Side-chain replacements in a nanobody designed against Mini-ribonuclease 3

Target, Mini-ribonuclease 3 from unclassified Lachnospiraceae: MEESRLRTYSPQTLAFLGDAVYSMHIRDYVVRTANCAAHKLHSKTIRYVSAKAQAQAIDAMREQLTEEEEDIFRRGMNTKTANSAKNASLEDYHKATGFEALVGWLHLKGEDERIVELVEKAIEINGKI

Starting nanobody, numbered sequentially along the chain: QVQLQESGGGLVQAGGSLRLSCAASGSISSIKLMGWYRQAPGKEREFVAGISSGGMLFYADSVKGRFTISRDNDTVYLQMNSLKPEDTAVYYCAAGEGILWNAAEEYGYWGQGTQVTVSS

Computed backbone of the complex, before any changes:
Amino acid sequence: MEESRLRTYSPQTLAFLGDAVYSMHIRDYVVRTANCAAHKLHSKTIRYVSAKAQAQAIDAMREQLTEEEEDIFRRGMNTKTANSAKNASLEDYHKATGFEALVGWLHLKGEDERIVELVEKAIEINGKI
Amino acid sequence: QVQLQESGGGLVQAGGSLRLSCAASGSISSIKLMGWYRQAPGKEREFVAGISSGGMLFYADSVKGRFTISRDNDTVYLQMNSLKPEDTAVYYCAAGEGILWNAAEEYGYWGQGTQVTVSS
């Protein structure tokens, strides 16, 4: 995607996309690692995709973000959300939104290798299965 | 072809420090991940630490907070602090074109190894 068009997307739009992109990578990891019954796959996936899990992941990798990545994360973290995560702290929810905005932004840039680096770090932080 | 040369191993007392170096040369532009593995006698080779081309850092749980991986140009360093007898092993530098940090089969290039011995 061209840089000028990429700049037109809101942080909320980027997080909307990043939620799906990140979930896909996590589900790919879970299936490859623990080929088991579907209800167990869902519970294993939640370990990584919950707001708390994503907040912990981004906290651990934040110093390894580029300046551009940090800016996108911060913009996403500062969005007002329609909040649907009853069990997440507001801080965790904002961090998760920032992380998903970053993933969505990287996806639209075609930075697939960088997304895999972030996913691998998140798996390290949240614990391998 | 990529060549890896480790240095900095040796004998140290428990609680001490060592700094390992790994100099990479050859066709290094395709390398996406560099890191350290170790192998104690009678054990399988295990991941210690890695650094991606994008600067993402990875550590085994057993070394978090004690070891620090870093990179300067084509040289990767492992600063090992608060060493324990359990850290005694041959330490191998490894490099790969993939980004799966803890899968030894993803590393196509290996150094000769450097011995680290931690006495109690």

All structures and binding effects described here are predicted by computation, not measured in the laboratory.

1. The first candidate is I99->V + W101->H, in CDR3. I99 rests against target V116, while W101 hydrogen-bonds to target E120 and lies against E120 and E124. When the pair is modeled, the complex is stabilized, and this candidate becomes the current lead. V99 touches both V116 and E117, and H101 keeps the bond to E120 but leaves E124. Smaller side chains may fit this acidic helix more easily, though neither replacement is tested alone.

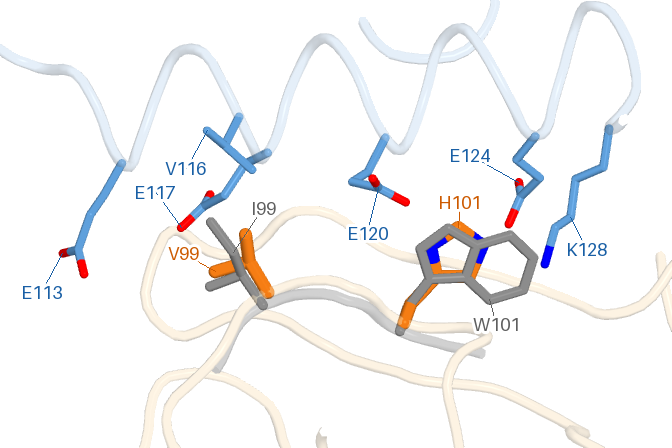
W101->H and I99->V near target V116, E117, E120 and E124, with old side chains gray, new ones orange and target residues blue. Here and below, any dashes link polar atoms that lie close in one sampled model; the description keeps to bonds found in a majority of the models.

2. G96->A + N102->G alters a CDR3 glycine with no lasting target contact and an asparagine that leans on target K128. For this candidate, predicted binding is much lower than for the current lead. No reliable placement on the target emerges. Adding a methyl group at 96 and removing the side chain at 102 could each reshape the loop.

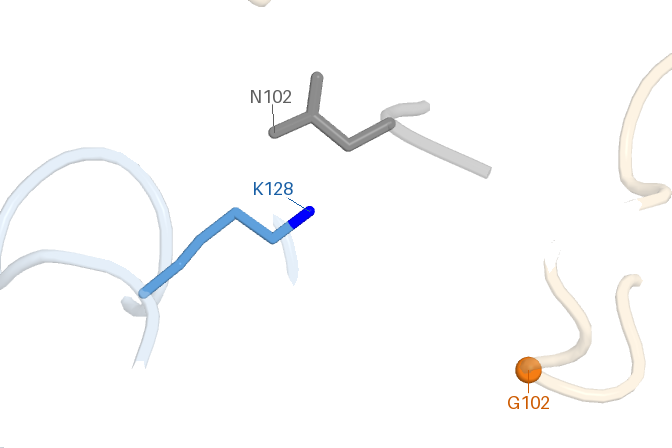
N102->G beside target K128, with the variant overlaid on the earlier pose.

3. The next candidate is S52->L + S53->N + L57->I + N102->W. In CDR2, S52 hydrogen-bonds to target E117, S53 grazes it, and the L57 backbone bonds to target Q64 and K121; N102 contacts target K128. The variant is predicted to bind far less strongly than the current lead. Its pose is uncertain. Leucine cannot replace the serine hydroxyl as a partner for E117, which is one plausible cause among several.

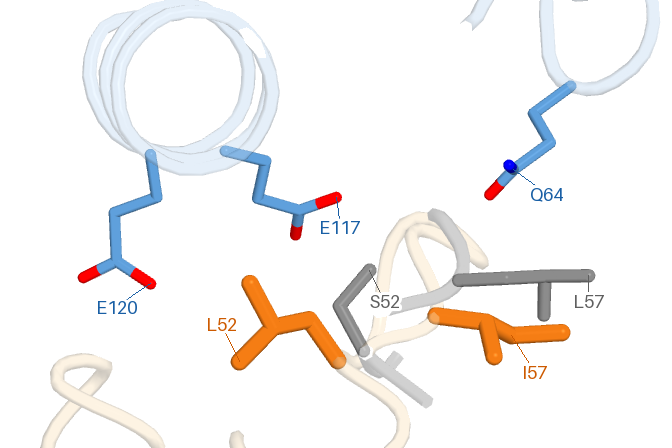
L57->I and S52->L with target Q64, E117 and E120.

4. K32->H + G54->Y + F58->K + Y59->H spans CDR1 and CDR2. K32 forms a salt bridge with target E113, the G54 backbone bonds to target R114 and E117, F58 covers target E120, K121 and E124, and the Y59 backbone bonds to E124. When these replacements are modeled, the complex is destabilized. The nanobody adopts a different pose: H32 and Y54 meet target R32, K58 pairs with E120, and H59 bonds to E113. These new interactions apparently do not compensate for the original arrangement.

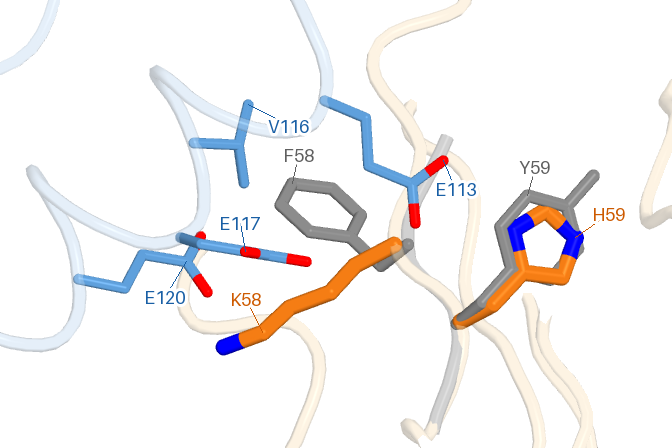
F58->K and Y59->H near target E113, V116, E117 and E120, with the old binder overlaid on the new pose.

5. In M56->R + L57->P + V99->R + N102->R, the outgoing M56 nestles among target M61, Q64 and K121. L57 bonds to Q64 and K121 through its backbone, V99 touches target V116 and E117, and N102 touches target K128. For this combination, computed binding is far lower. No dependable pose is found. Proline lacks a backbone NH, and arginines near K121 and K128 may be repelled despite the surrounding glutamates.

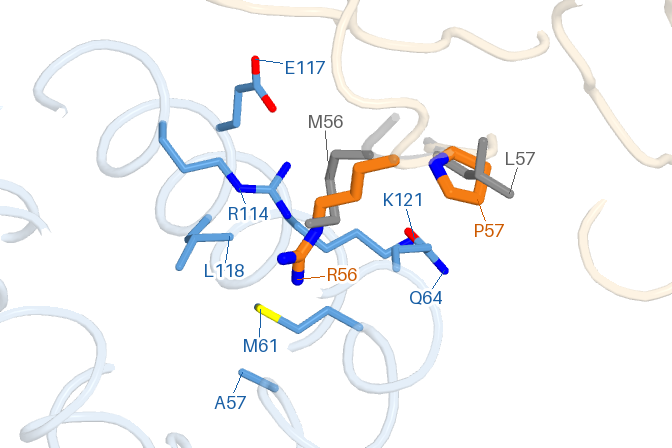
M56->R and L57->P near target M61, Q64, E117 and K121, with the variant overlaid on the earlier pose.

6. S53->N + L100->Y replaces a serine that skims target E117 and a leucine lying against target E120. The variant is expected to bind about as strongly as the current lead, which stays in place. N53 remains marginal, Y100 reaches target V116 as well as E120, and binder M56 gains contact with E117. Both positions seem to have room for a larger side chain, without evident benefit.

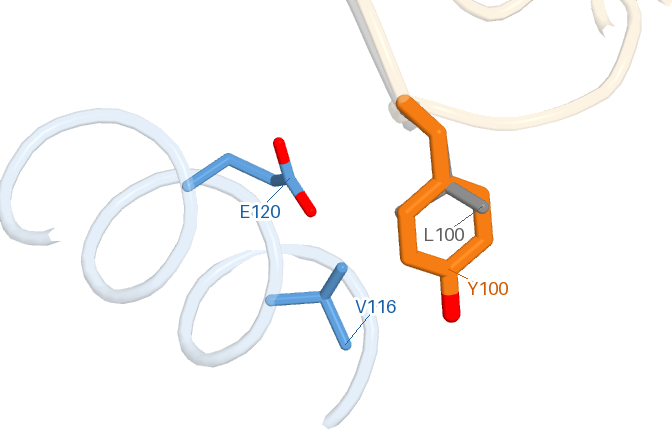
L100->Y with target V116 and E120.

7. S53->N + L100->Y + N102->G + E106->K repeats that pair, at residues bordering target E117 and E120. It also replaces N102, which contacts target K128, and E106, which has no persistent target contact. When this set is modeled, the complex is stabilized, and the candidate becomes the current lead with all its replacements. N53, Y100 and G102 only brush the target, and K106 makes no stable contact. Binder V99 gains E120, H101 regains E124 and bonds to K128 through its backbone, and L57 loses its bond to Q64.

Comparison with candidate 6 points to N102->G, E106->K or both. Glycine may let CDR3 settle differently, and the charge reversal may suit this glutamate-rich surface from a distance. The tolerance of G102 here also casts suspicion on G96->A in candidate 2.

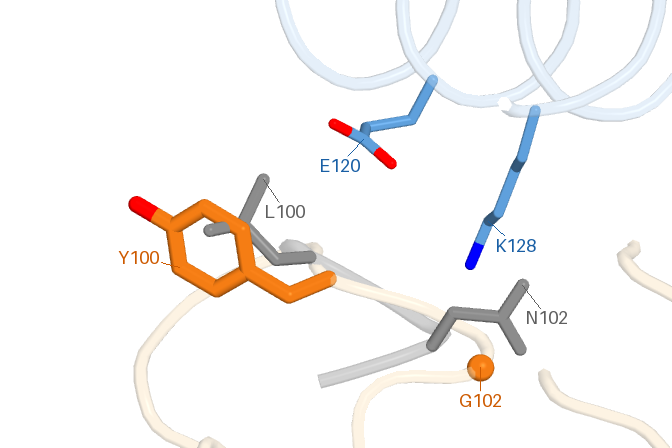
N102->G and L100->Y with target E120 and K128.

8. G54->R + L57->S + F58->L + H101->N acts on both main loops. G54 makes backbone bonds to target R114 and E117, and L57 rests on target Q64 and bonds to K121. F58 and H101 both lie over target E120 and E124, with H101 also bonding to E120 and K128. For this candidate, predicted binding is much lower. The model cannot place it with confidence. Arginine may crowd the close approach at 54, while the smaller residues probably cover less of the target.

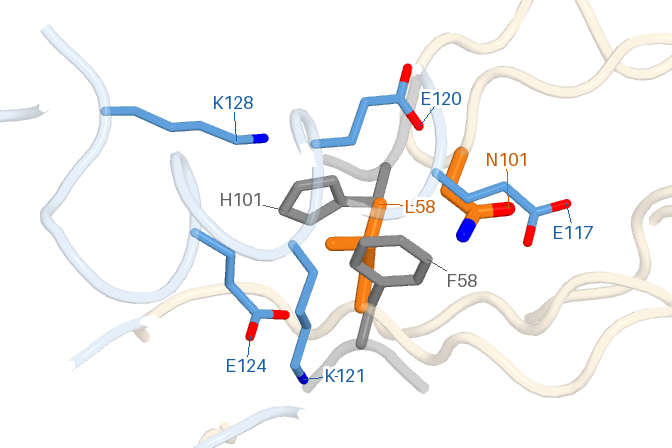
F58->L and H101->N with target E120, K121, E124 and K128.

9. S52->P + M56->F + F58->N + Y59->V lies entirely in CDR2. S52 bonds to target E117, M56 contacts target M61, Q64, E117 and K121, F58 spans target E120, K121 and E124, and the Y59 backbone bonds to E124. In the prediction, the variant binds far less strongly than the current lead. No pose is convincing. Losing the hydroxyl at 52, or the ring that covers the carbon stems of the charged target side chains, could account for this.

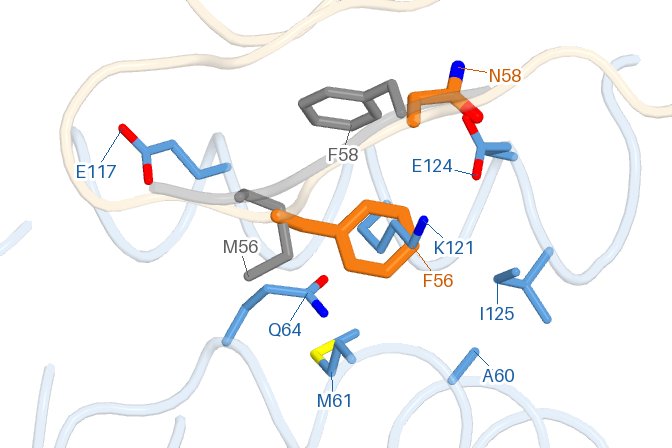
M56->F and F58->N near target M61, Q64, K121 and E124, with the variant overlaid on the earlier pose.

10. S52->N + A103->Q exchanges the serine bonded to target E117 and an alanine at the fringe of target K128. When the pair is modeled, the complex is strongly destabilized. Its geometry is unresolved. Asparagine can also donate hydrogen bonds, so polarity alone may be insufficient at 52, although the longer side chain at 103 could equally be responsible.

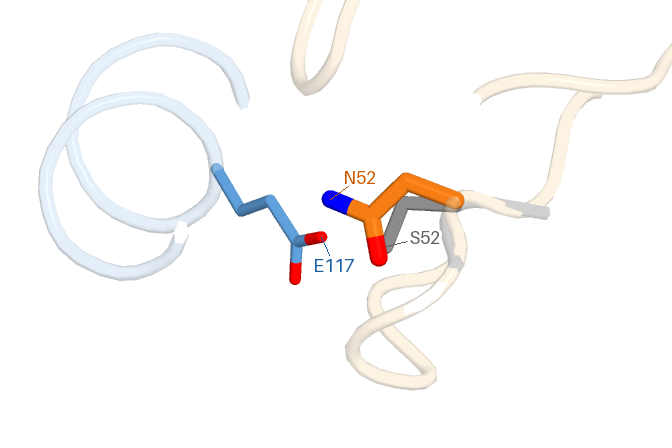
S52->N beside target E117, with the variant overlaid on the earlier pose.

11. N53->S + V99->I + Y100->L + H101->W restores starting residues while keeping G102 and K106. N53 and Y100 lightly touch target E117 and E120, respectively. V99 contacts both, and H101 engages target E120, E124 and K128. For this partial reversion, computed binding is far lower. No trustworthy pose results, although the same residues are accommodated in the starting design. Since the changes at 53 and 100 mattered little in candidate 6, the altered CDR3 may depend on V99, H101 or both.

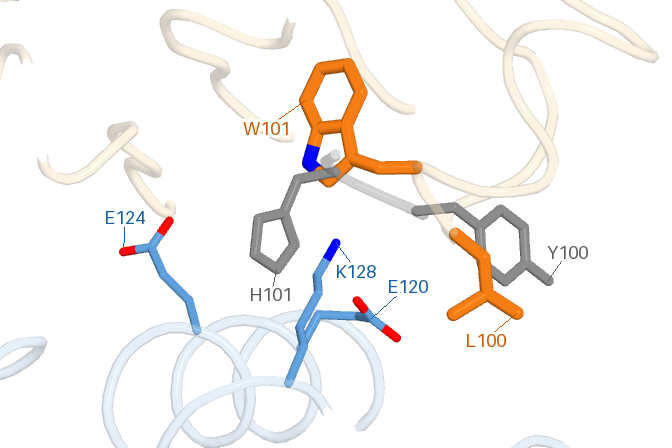
H101->W and Y100->L near target E120, E124 and K128, with the variant overlaid on the earlier pose.

12. S52->A + M56->F + F58->I + V99->L replaces the serine bonded to target E117, the methionine against target M61 and Q64, the ring over target K121, and the valine against E117 and E120. The variant is predicted to bind much less strongly than the current lead. Its placement is unreliable. Alanine is small but has no hydroxyl, and isoleucine is hydrophobic but not flat, so size or hydrophobicity alone may not meet the needs of these sites.

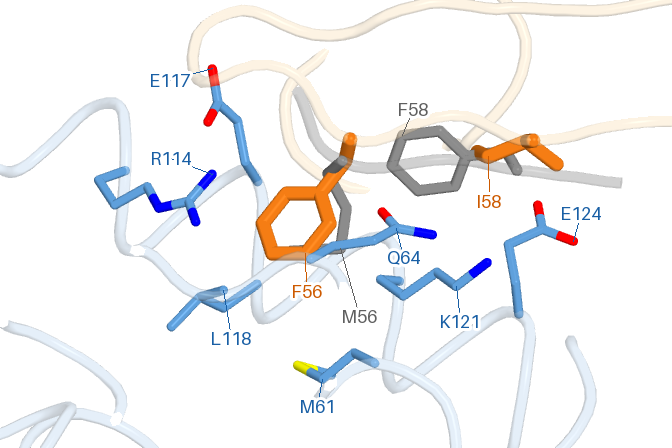
M56->F and F58->I with target M61, Q64, E117, K121 and E124.

13. In N53->S + M56->F + V99->I + H101->W, the outgoing N53 grazes target E117 and M56 sits by target M61, Q64, E117 and K121. V99 and H101 flank target E120, with H101 also reaching E124 and K128. When this candidate is modeled, the complex is greatly destabilized. CDR2 nevertheless gains contacts: S53 bonds to E117, F56 extends to target R114 and L118, and L57 recovers its bond to Q64. However, I99 scarcely reaches E120, and W101 lies against target R32 instead of the histidine's partners. As candidate 11 suggests, disruption of CDR3 may be the main cost.

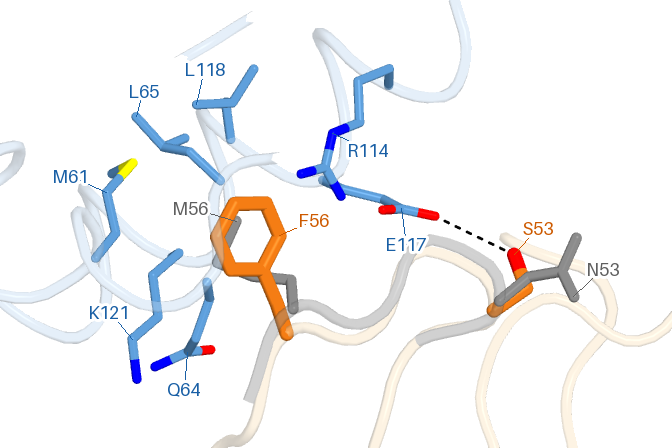
M56->F and N53->S with target M61, Q64, R114, E117, L118 and K121.

14. G54->T + L57->Y + Y59->L + A103->L replaces CDR2 residues whose backbones bond to the target: G54 to R114 and E117, L57 to K121, and Y59 to E124. A103 only skims target K128. For this set, predicted binding is far lower. The model settles on no clear pose. Backbone bonds can in principle survive replacement, but a side chain at 54 or extra bulk elsewhere may push the loop out of position.

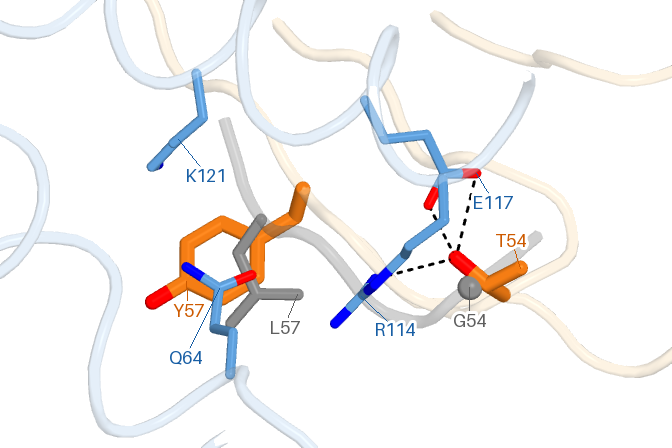
L57->Y and G54->T with target Q64, R114, E117 and K121.

15. F58->Y + G102->P alters the ring lying over target E120, K121 and E124 and the glycine bordering target K128. The variant is expected to bind far less strongly than the current lead. No well-defined complex is obtained. The added hydroxyl may fit poorly, or proline may restrict the backbone next to H101; the two effects cannot be separated.

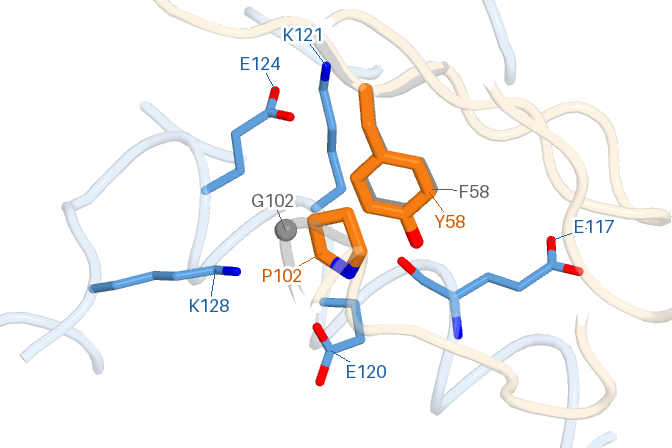
F58->Y and G102->P near target E120, K121, E124 and K128, with the variant overlaid on the earlier pose.

The best design overall is candidate 7, which carries S53->N + I99->V + L100->Y + W101->H + N102->G + E106->K. Its interface is modeled with confidence, and its predicted binding is far better than that of the starting nanobody.

Final sequence: QVQLQESGGGLVQAGGSLRLSCAASGSISSIKLMGWYRQAPGKEREFVAGISNGGMLFYADSVKGRFTISRDNDTVYLQMNSLKPEDTAVYYCAAGEGVYHGAAEKYGYWGQGTQVTVSS

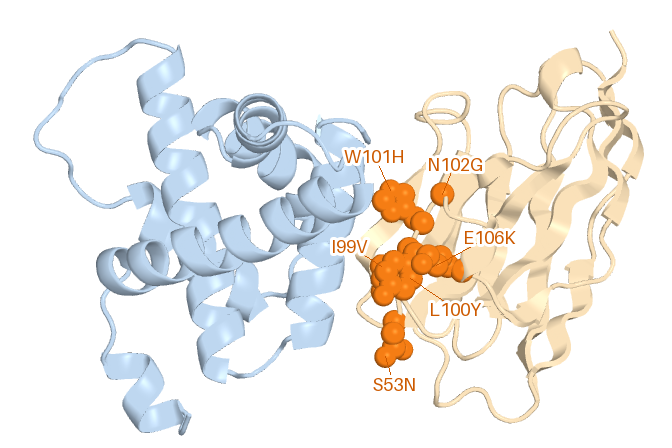
The whole final complex, with the target pale blue, the binder pale orange and side chains that differ from the start shown as orange spheres.

The predictions favor a binder that follows the target's charged helix from E113 to E124, mainly through CDR2. On the binder, they favor a positive K32 opposite E113, a small hydroxyl at 52 for E117, and glycine at 54 for a close backbone approach. Hydrophobic M56 and L57 cover the area around target M61 and Q64, the F58 ring lies across E120, K121 and E124, and the backbones of 57 and 59 supply hydrogen bonds. In CDR3, they favor compact V99 and hydrogen-bonding H101 at target E120, together with G102 and K106, while positions 53 and 100 appear more tolerant.

The predictions disfavor combinations that disturb S52, G54 or F58, put proline in the contacting loops, or restore I99 and W101 beside G102 and K106. Extra contacts alone do not ensure better predicted binding. Because every candidate combines replacements, these preferences at individual positions remain inferences.